Sequence Changes in a Designed Minibinder Against an HpcH/HpaI Aldolase/Citrate Lyase Domain-Containing Protein

One tyrosine stands out in the site studied here: it is the only contacted residue that lies in a strand, while its neighbors occupy helices and loops rich in charged side chains. It belongs to an HpcH/HpaI aldolase/citrate lyase domain-containing protein from Planctomycetota, and the binder set against it was a minibinder of 86 residues. Every structure and every effect on binding described below was computed by a structure prediction model; none was measured in the laboratory.

The target sequence was: MYCNVQAFKEKMDSGQVCLGAGITFTDITVTECVAPNMDFLWIDLEHNPITMETMTKHIIAGRATNTMSIVRIPSGEPAWIKRALDSGAEGIILPQAKSYEEVADYVSLCRYPPVGTRGFGPRRPTDYGRFRGQEYLDTANEKLFVVAQIESAGAMEDLDKIVAIEELDSLVLGPADLSGSLGHMMQTDHPAVEGAINEVISKGRANGKYIGMGLGADADFAVKWATAGVHWLQAGNDFEYMNRFSSNLVSEIHSRLSE

The starting binder sequence was: SHDLFSSDDNERILRRLRRFADDDDSDDDEAFDFFSSILKKLKSNSFLANRARRLLRFIAKYKLTPRQRKHLLKHLRRILEALYSS

The tyrosine is Y210 of the target. In the starting model, binder helix 3 lay across it and its surroundings, with F47 packed on the target's R205, G208, K209, Y210 and H231. Further along that helix, R54 and R57 paired with the target acids D169 and E166. A loop carrying Y62 and T65 led into helix 4, which faced D138, E142 and E10. Each design below was built from the working design, the best predicted so far, and its changes were kept only if it was predicted to be better.

The first design combined F47K, N50Q, R78E and I79L. On helix 3, F47 packed around Y210 and N50 hydrogen-bonded to the backbone of the target's A206. On helix 4, R78 formed a salt bridge with E10 and I79 lightly touched D13. The combination was computed to be strongly unfavorable, and the working design stayed as it was. The model gave no placement firm enough to describe new contacts. One likely problem was charge: E78 would set a negative side chain against the target's E10.

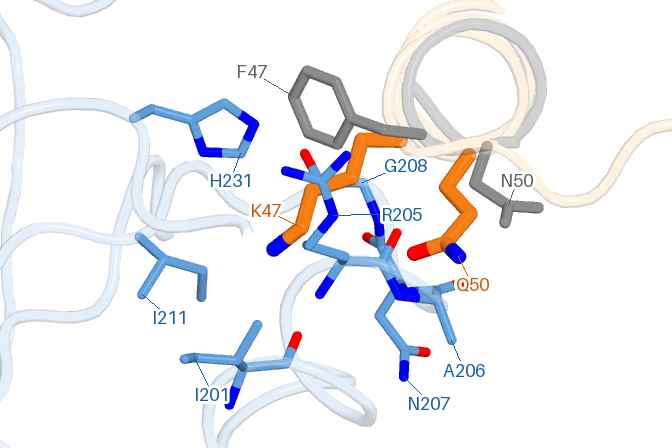
Close-up of F47K and N50Q, with the old side chains gray, the new ones orange and target residues including R205, A206, G208 and H231 blue; the variant is laid onto the earlier design's pose. Dashes in these pictures mark polar contacts in a single prediction; the discussion ignores those that don't recur across predictions.

Next came R51M, F58W and H71K. R51, on helix 3, hydrogen-bonded to Y210 and packed on it, although it also sat near the like-charged K9. F58 packed on V115 of the target, and H71, on helix 4, contacted T139 and E142. This was a far poorer predicted binder and was set aside. Its pose was too uncertain for contacts to be read, but methionine cannot replace arginine's charge or its hydrogen bond to Y210, which may have contributed.

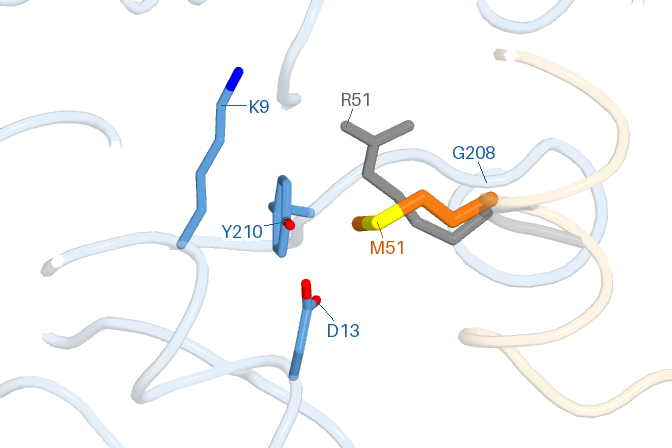
Close-up of R51M beside the target's K9, D13, G208 and Y210, laid onto the earlier design's pose.

The following design carried N50H, L72I and I79R. N50 held the backbone of A206, L72 packed on the target's E142 from helix 4, and I79 only grazed D13. Together the changes were computed to be unfavorable, so none was retained. Yet H50 kept both the hydrogen bond and the packing at A206, I72 still packed on E142, and R79 gained a salt bridge with D13. The contacts do not explain the poorer result.

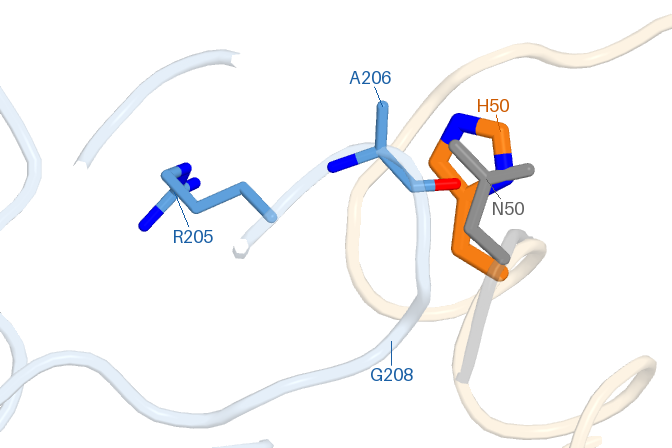
Close-up of N50H with the target's R205, A206 and G208.

In another design, R57Y and F58L altered helix 3 while R67E and R78I altered helix 4. Three of the old residues were arginines paired with target acids: R57 with E166, R67 with D138 and R78 with E10. F58 packed on V115. The outcome was a much poorer predicted binder, and the starting sequence remained the working design. No trustworthy pose emerged. The likely difficulty was electrostatic, since three favorable charge pairs were removed and E67 would bring a negative charge toward D138.

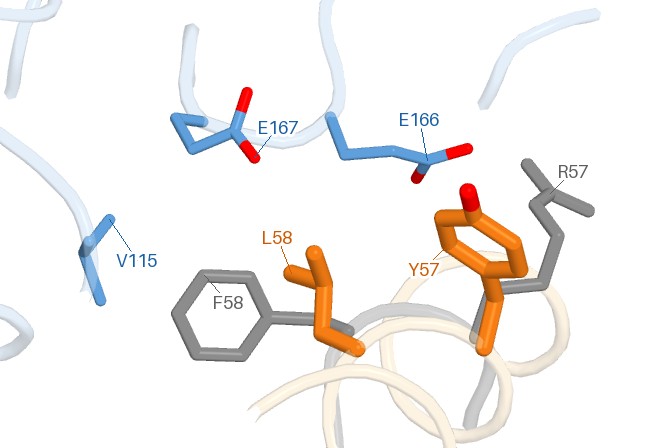
Close-up of R57Y and F58L with the target's V115, E166 and E167, laid onto the earlier design's pose.

A design with F58M, R67G and H71T revisited three of these positions. F58 still packed on V115, R67 still formed its salt bridge with D138, and H71 packed on T139 and E142 while hydrogen-bonding to E142. This was a better predicted binder, and all three changes were carried forward. M58 now packed on E166 and E167, while G67 made only slight contact with D138. T71 kept its packing and hydrogen-bonded to the backbone of D138. Nearby, L64 packed on P114, H75 packed on E142, and Q68 moved its hydrogen bond from the backbone of L137 to that of P113. The smaller side chains at 67 and 71 may have allowed a closer fit, but the three changes were not separated.

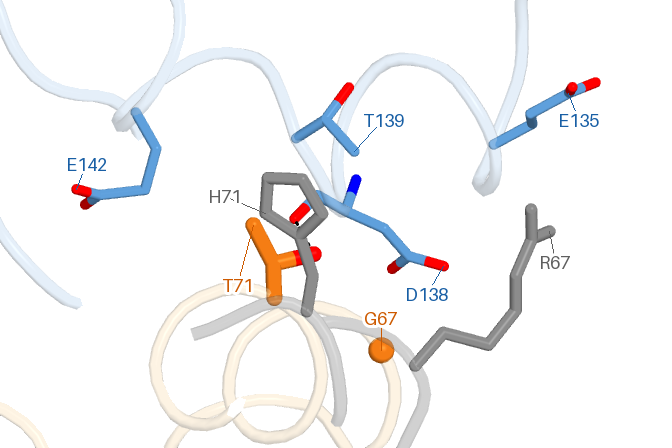
Close-up of R67G and H71T with the target's E135, D138, T139 and E142.

From this new working design, T65Y, G67N, Q68R and L72Y were introduced together. T65, in the loop, made light contact with Q134 and D138, and G67 brushed D138. Q68 held the backbone of P113 and packed on D138, and L72 packed on E142. The set was computed to be unfavorable and was not kept. Y65 packed on P114, N67 hydrogen-bonded to D138, R68 retained only the bond to P113, and Y72 still packed on E142. Elsewhere, M58 and Y62 lost their packing on E167, and K61 lost its salt bridge there. The bulk of the new side chains may have disturbed that neighboring region.

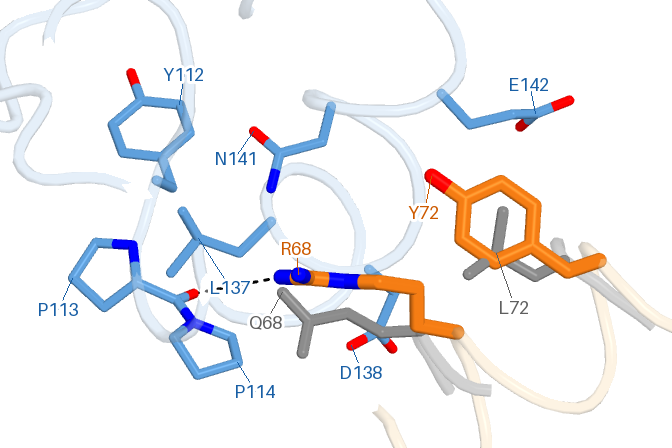
Close-up of Q68R and L72Y with target residues including P113, P114, D138 and E142.

L48S, R54G and G67P were tried next. L48 packed on the target's D13. R54 was among the busiest residues on helix 3: it formed a salt bridge with D169, hydrogen-bonded to the backbone of E166 and L168, and packed on E166, despite lying near the positive R111 and K209. The result was a far poorer predicted binder, and the working design was unchanged. S48 and G54 made only slight contacts, whereas P67 packed on D138. R51 also lost its bonds to D13 and Y210, and Q68 its bond to P113. Glycine has no side chain with which to replace arginine's charge pairing, a probable part of the loss.

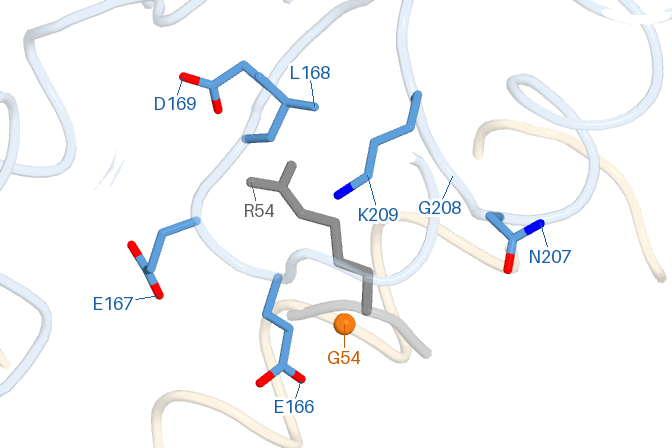
Close-up of R54G with target residues including E166, L168, D169 and K209.

Position 54 changed again in a design bearing R54N, L72I and H75F. R54 had the same bonds to D169, E166 and L168 as before, while L72 and H75 both packed on E142. The prediction was strongly unfavorable, and nothing was carried forward. The model could not place the complex with confidence. Asparagine is polar but neutral, so it could not restore the salt bridge with D169; whether this outweighed the other two changes is unknown.

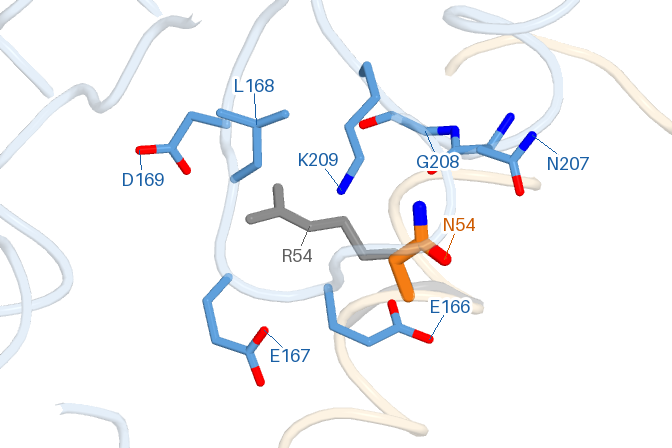
Close-up of R54N with target residues including E166, L168, D169 and K209, laid onto the earlier design's pose.

Changes at both ends of the chain, S1G and S86Q, were then joined with H75E and I79V. Neither terminal serine had a lasting contact with the target. H75 packed on E142, and I79 lightly touched D13. This design was computed to be favorable, and all four changes entered the working design. G1 remained away from the target, V79 kept its slight contact, and Q86 now reached D13 lightly. E75, however, sat near the like-charged D13, and R51 again lay near K9. These contacts do not account for the improvement, and no single change can be credited.

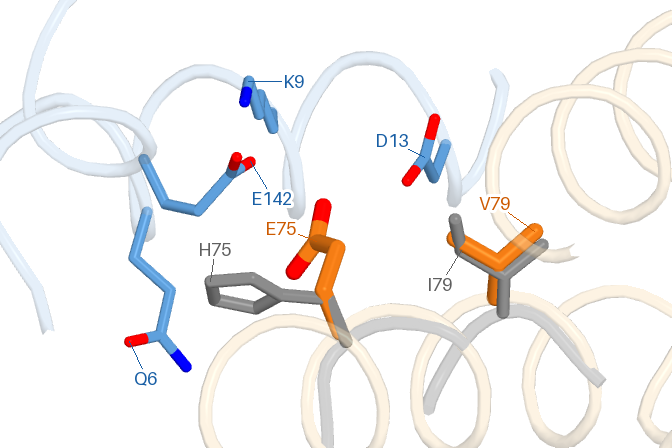
Close-up of H75E and I79V with the target's Q6, K9, D13 and E142.

Another design combined F20Y, K63P and E75S. F20, on helix 1, did not touch the target; K63, in the loop, made slight contact with P114; and E75 faced D13. It was predicted to bind about as well as the working design, which was kept. Y20 stayed clear of the target, P63 packed on P114, S75 hydrogen-bonded to E142, and Q86 bonded to the backbone of D13. Removing the like charge near D13 seemed chemically sensible, yet these added contacts brought no predicted gain.

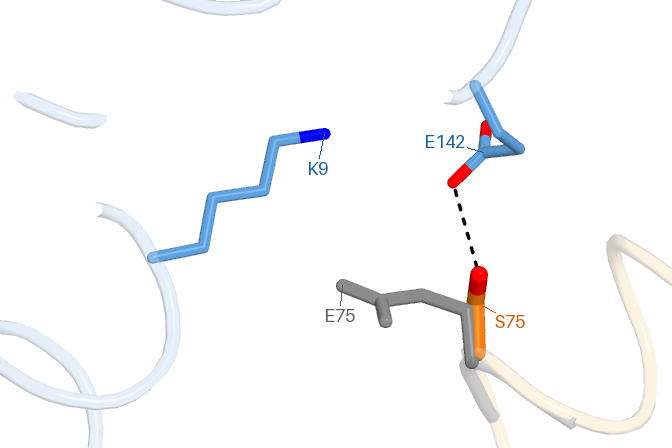
Close-up of E75S with the target's K9 and E142.

E75S returned alongside T65S and L72M. In the working design T65 hydrogen-bonded to D138, L72 packed on E142, and E75 lay near D13. Again the predicted binding was essentially unchanged, and the working design stood. S65 touched Q134 and D138 only lightly, M72 preserved the packing on E142, and S75 hydrogen-bonded to E142. R78 gave up its contacts with E10 and D13 and packed on Q6. Gains and losses of contact may simply have offset one another.

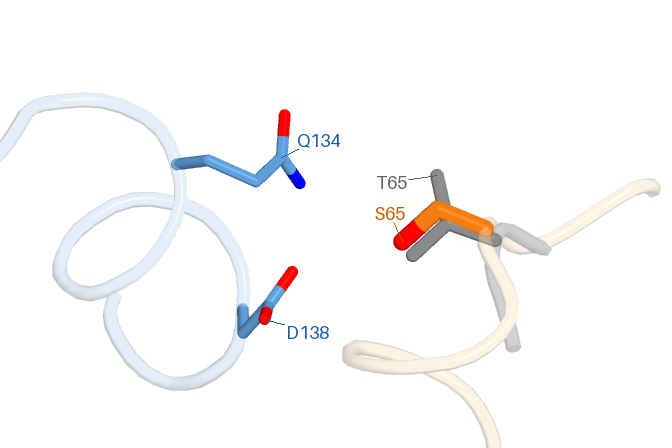
Close-up of T65S with the target's Q134 and D138.

The next design held F47L, R51V, G67A and Q68D. F47 still packed around Y210, while R51 formed a salt bridge with D13 and a hydrogen bond with Y210. G67 brushed D138, and Q68 held the backbone of P113 and packed on D138. The changes were computed to be strongly unfavorable and were dropped. No dependable pose was available. Valine lacks the charge needed to pair with D13, and this probably counted against the design.

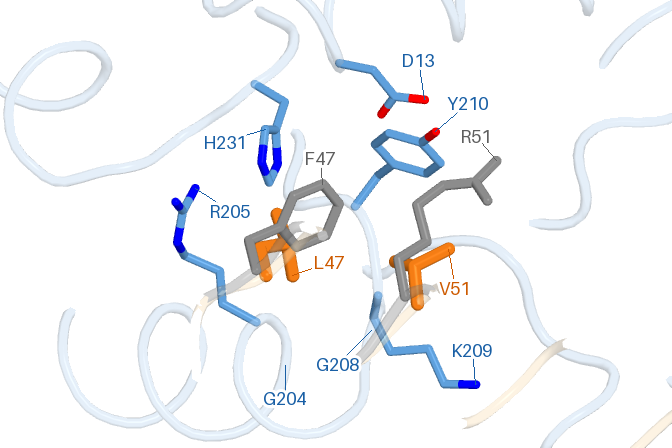
Close-up of F47L and R51V with target residues including D13, R205, K209, Y210 and H231, laid onto the earlier design's pose.

F47Q, N50T, Q68Y and L72K formed another combination. The residues replaced were the phenylalanine around Y210, the asparagine bonded to the backbone of A206, the glutamine at P113 and D138, and the leucine on E142. It was a poorer predicted binder, and the working design was retained. Q47 hydrogen-bonded to the backbone of G208 and K209 but no longer packed on Y210. T50 packed on N207 and G208 without the bond to A206. Y68 contacted D138 and N141, and K72 formed salt bridges with E142 and E167. K61 gained one with E166, while R54 lost its bond to L168 and R57 its packing on E166. Glutamine's lack of an aromatic ring may have weakened the fit at Y210 despite the new polar bonds.

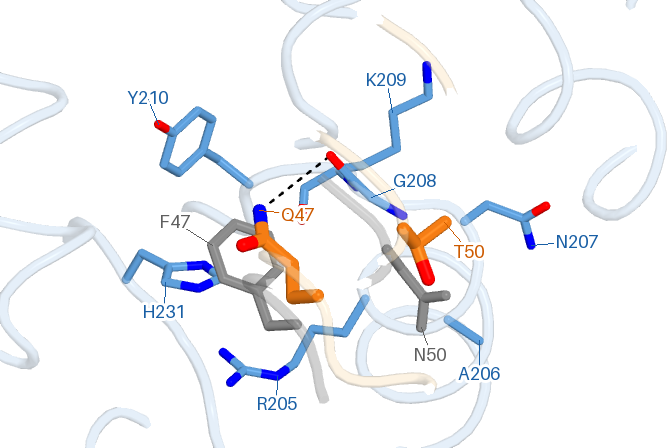
Close-up of F47Q and N50T with target residues including R205, A206, G208, Y210 and H231.

F47L was also tested with L48E, Q68A and E75D. Here F47 packed around Y210, L48 packed on D13, Q68 contacted P113 and D138, and E75 lay near D13. The design was a far poorer predicted binder and was rejected. The binder shifted on the target, and none of the four new residues kept a steady contact. Placing a negative charge at position 48, against D13, may have helped to drive that shift.

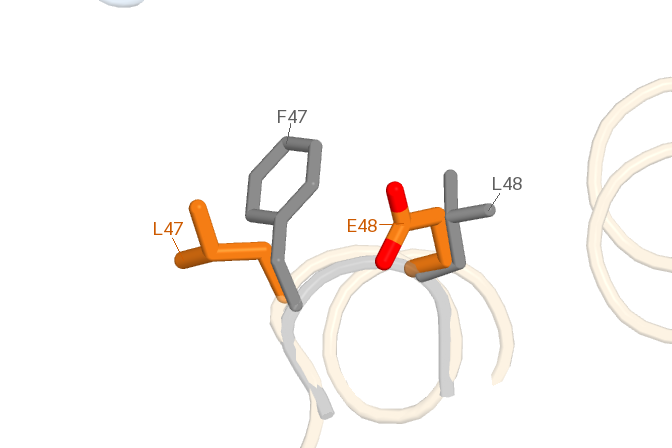
Close-up of F47L and L48E, with the old binder laid onto the new pose and no target residue close enough to be drawn.

A design with F47Y, R51L, L72A and Q86L kept an aromatic ring at position 47. F47 and R51 met at Y210, R51 also paired with D13, L72 packed on E142, and Q86 lightly touched D13. The set was computed to be strongly unfavorable, and no change was adopted. The pose was again too uncertain to interpret. Leucine cannot supply the charge of R51, a plausible reason that Y47 alone could not offset.

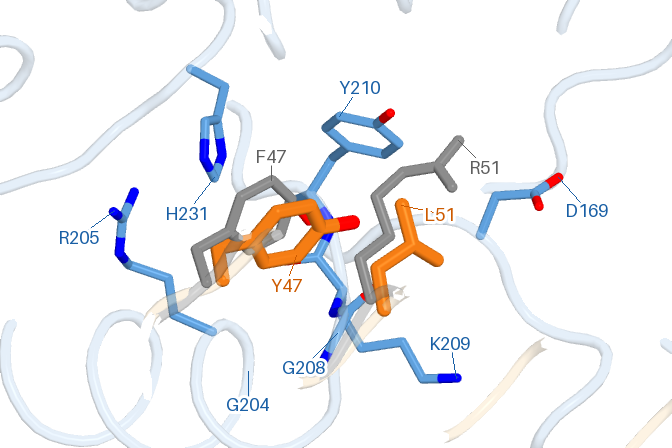
Close-up of F47Y and R51L with target residues including D169, R205, K209, Y210 and H231, laid onto the earlier design's pose.

The best predicted design was therefore the one that added S1G, H75E, I79V and S86Q to F58M, R67G and H71T. It was a better predicted binder than the starting design.

The final binder sequence was: GHDLFSSDDNERILRRLRRFADDDDSDDDEAFDFFSSILKKLKSNSFLANRARRLLRMIAKYKLTPGQRKTLLKELRRVLEALYSQ

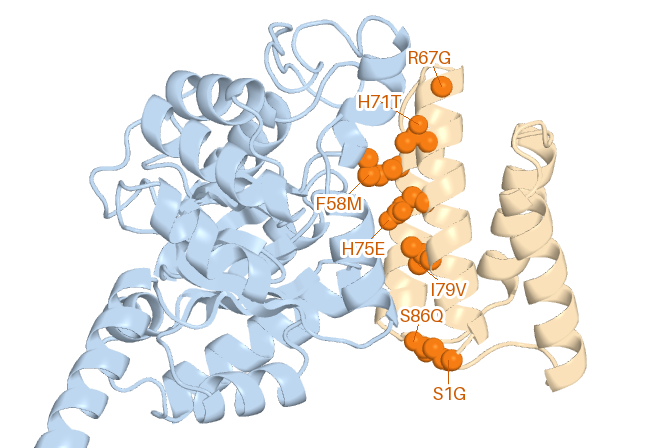
The whole final complex, with the target pale blue, the binder pale orange and the side chains that differ from the start shown as orange spheres.

Taken together, the predictions favor a binder that keeps phenylalanine at 47, packed around the target's Y210. Lysine, leucine, glutamine and tyrosine there all appeared in poorer designs, though always with other changes. They also favor arginine at 51, facing D13 and Y210, and at 54, facing D169 and the backbone of E166 and L168. Every neutral replacement tried at these two positions accompanied a large predicted loss. Asparagine at 50, bonded to the backbone of A206, and a nonpolar leucine at 48, near D13, are likewise the safer choices. R57, K61 and Y62 complete the contacts with E166 and E167, but K61 and Y62 were never varied.

Helix 4 appears to want small residues at 67 and 71, glutamine at 68, and a nonpolar side chain such as leucine or methionine at 72. Methionine at 58 belonged to an improved design, whereas tryptophan and leucine did not. Position 75 is less certain: glutamate came with a gain, yet serine performed about equally well. The clearest cautions are to avoid stripping arginines from the acidic parts of the site and to avoid adding negative charge beside E10, D13 or D138. E75 shows that the second is no absolute rule. Because changes were always made in groups, these remain preferences of the model, not proven effects of single residues.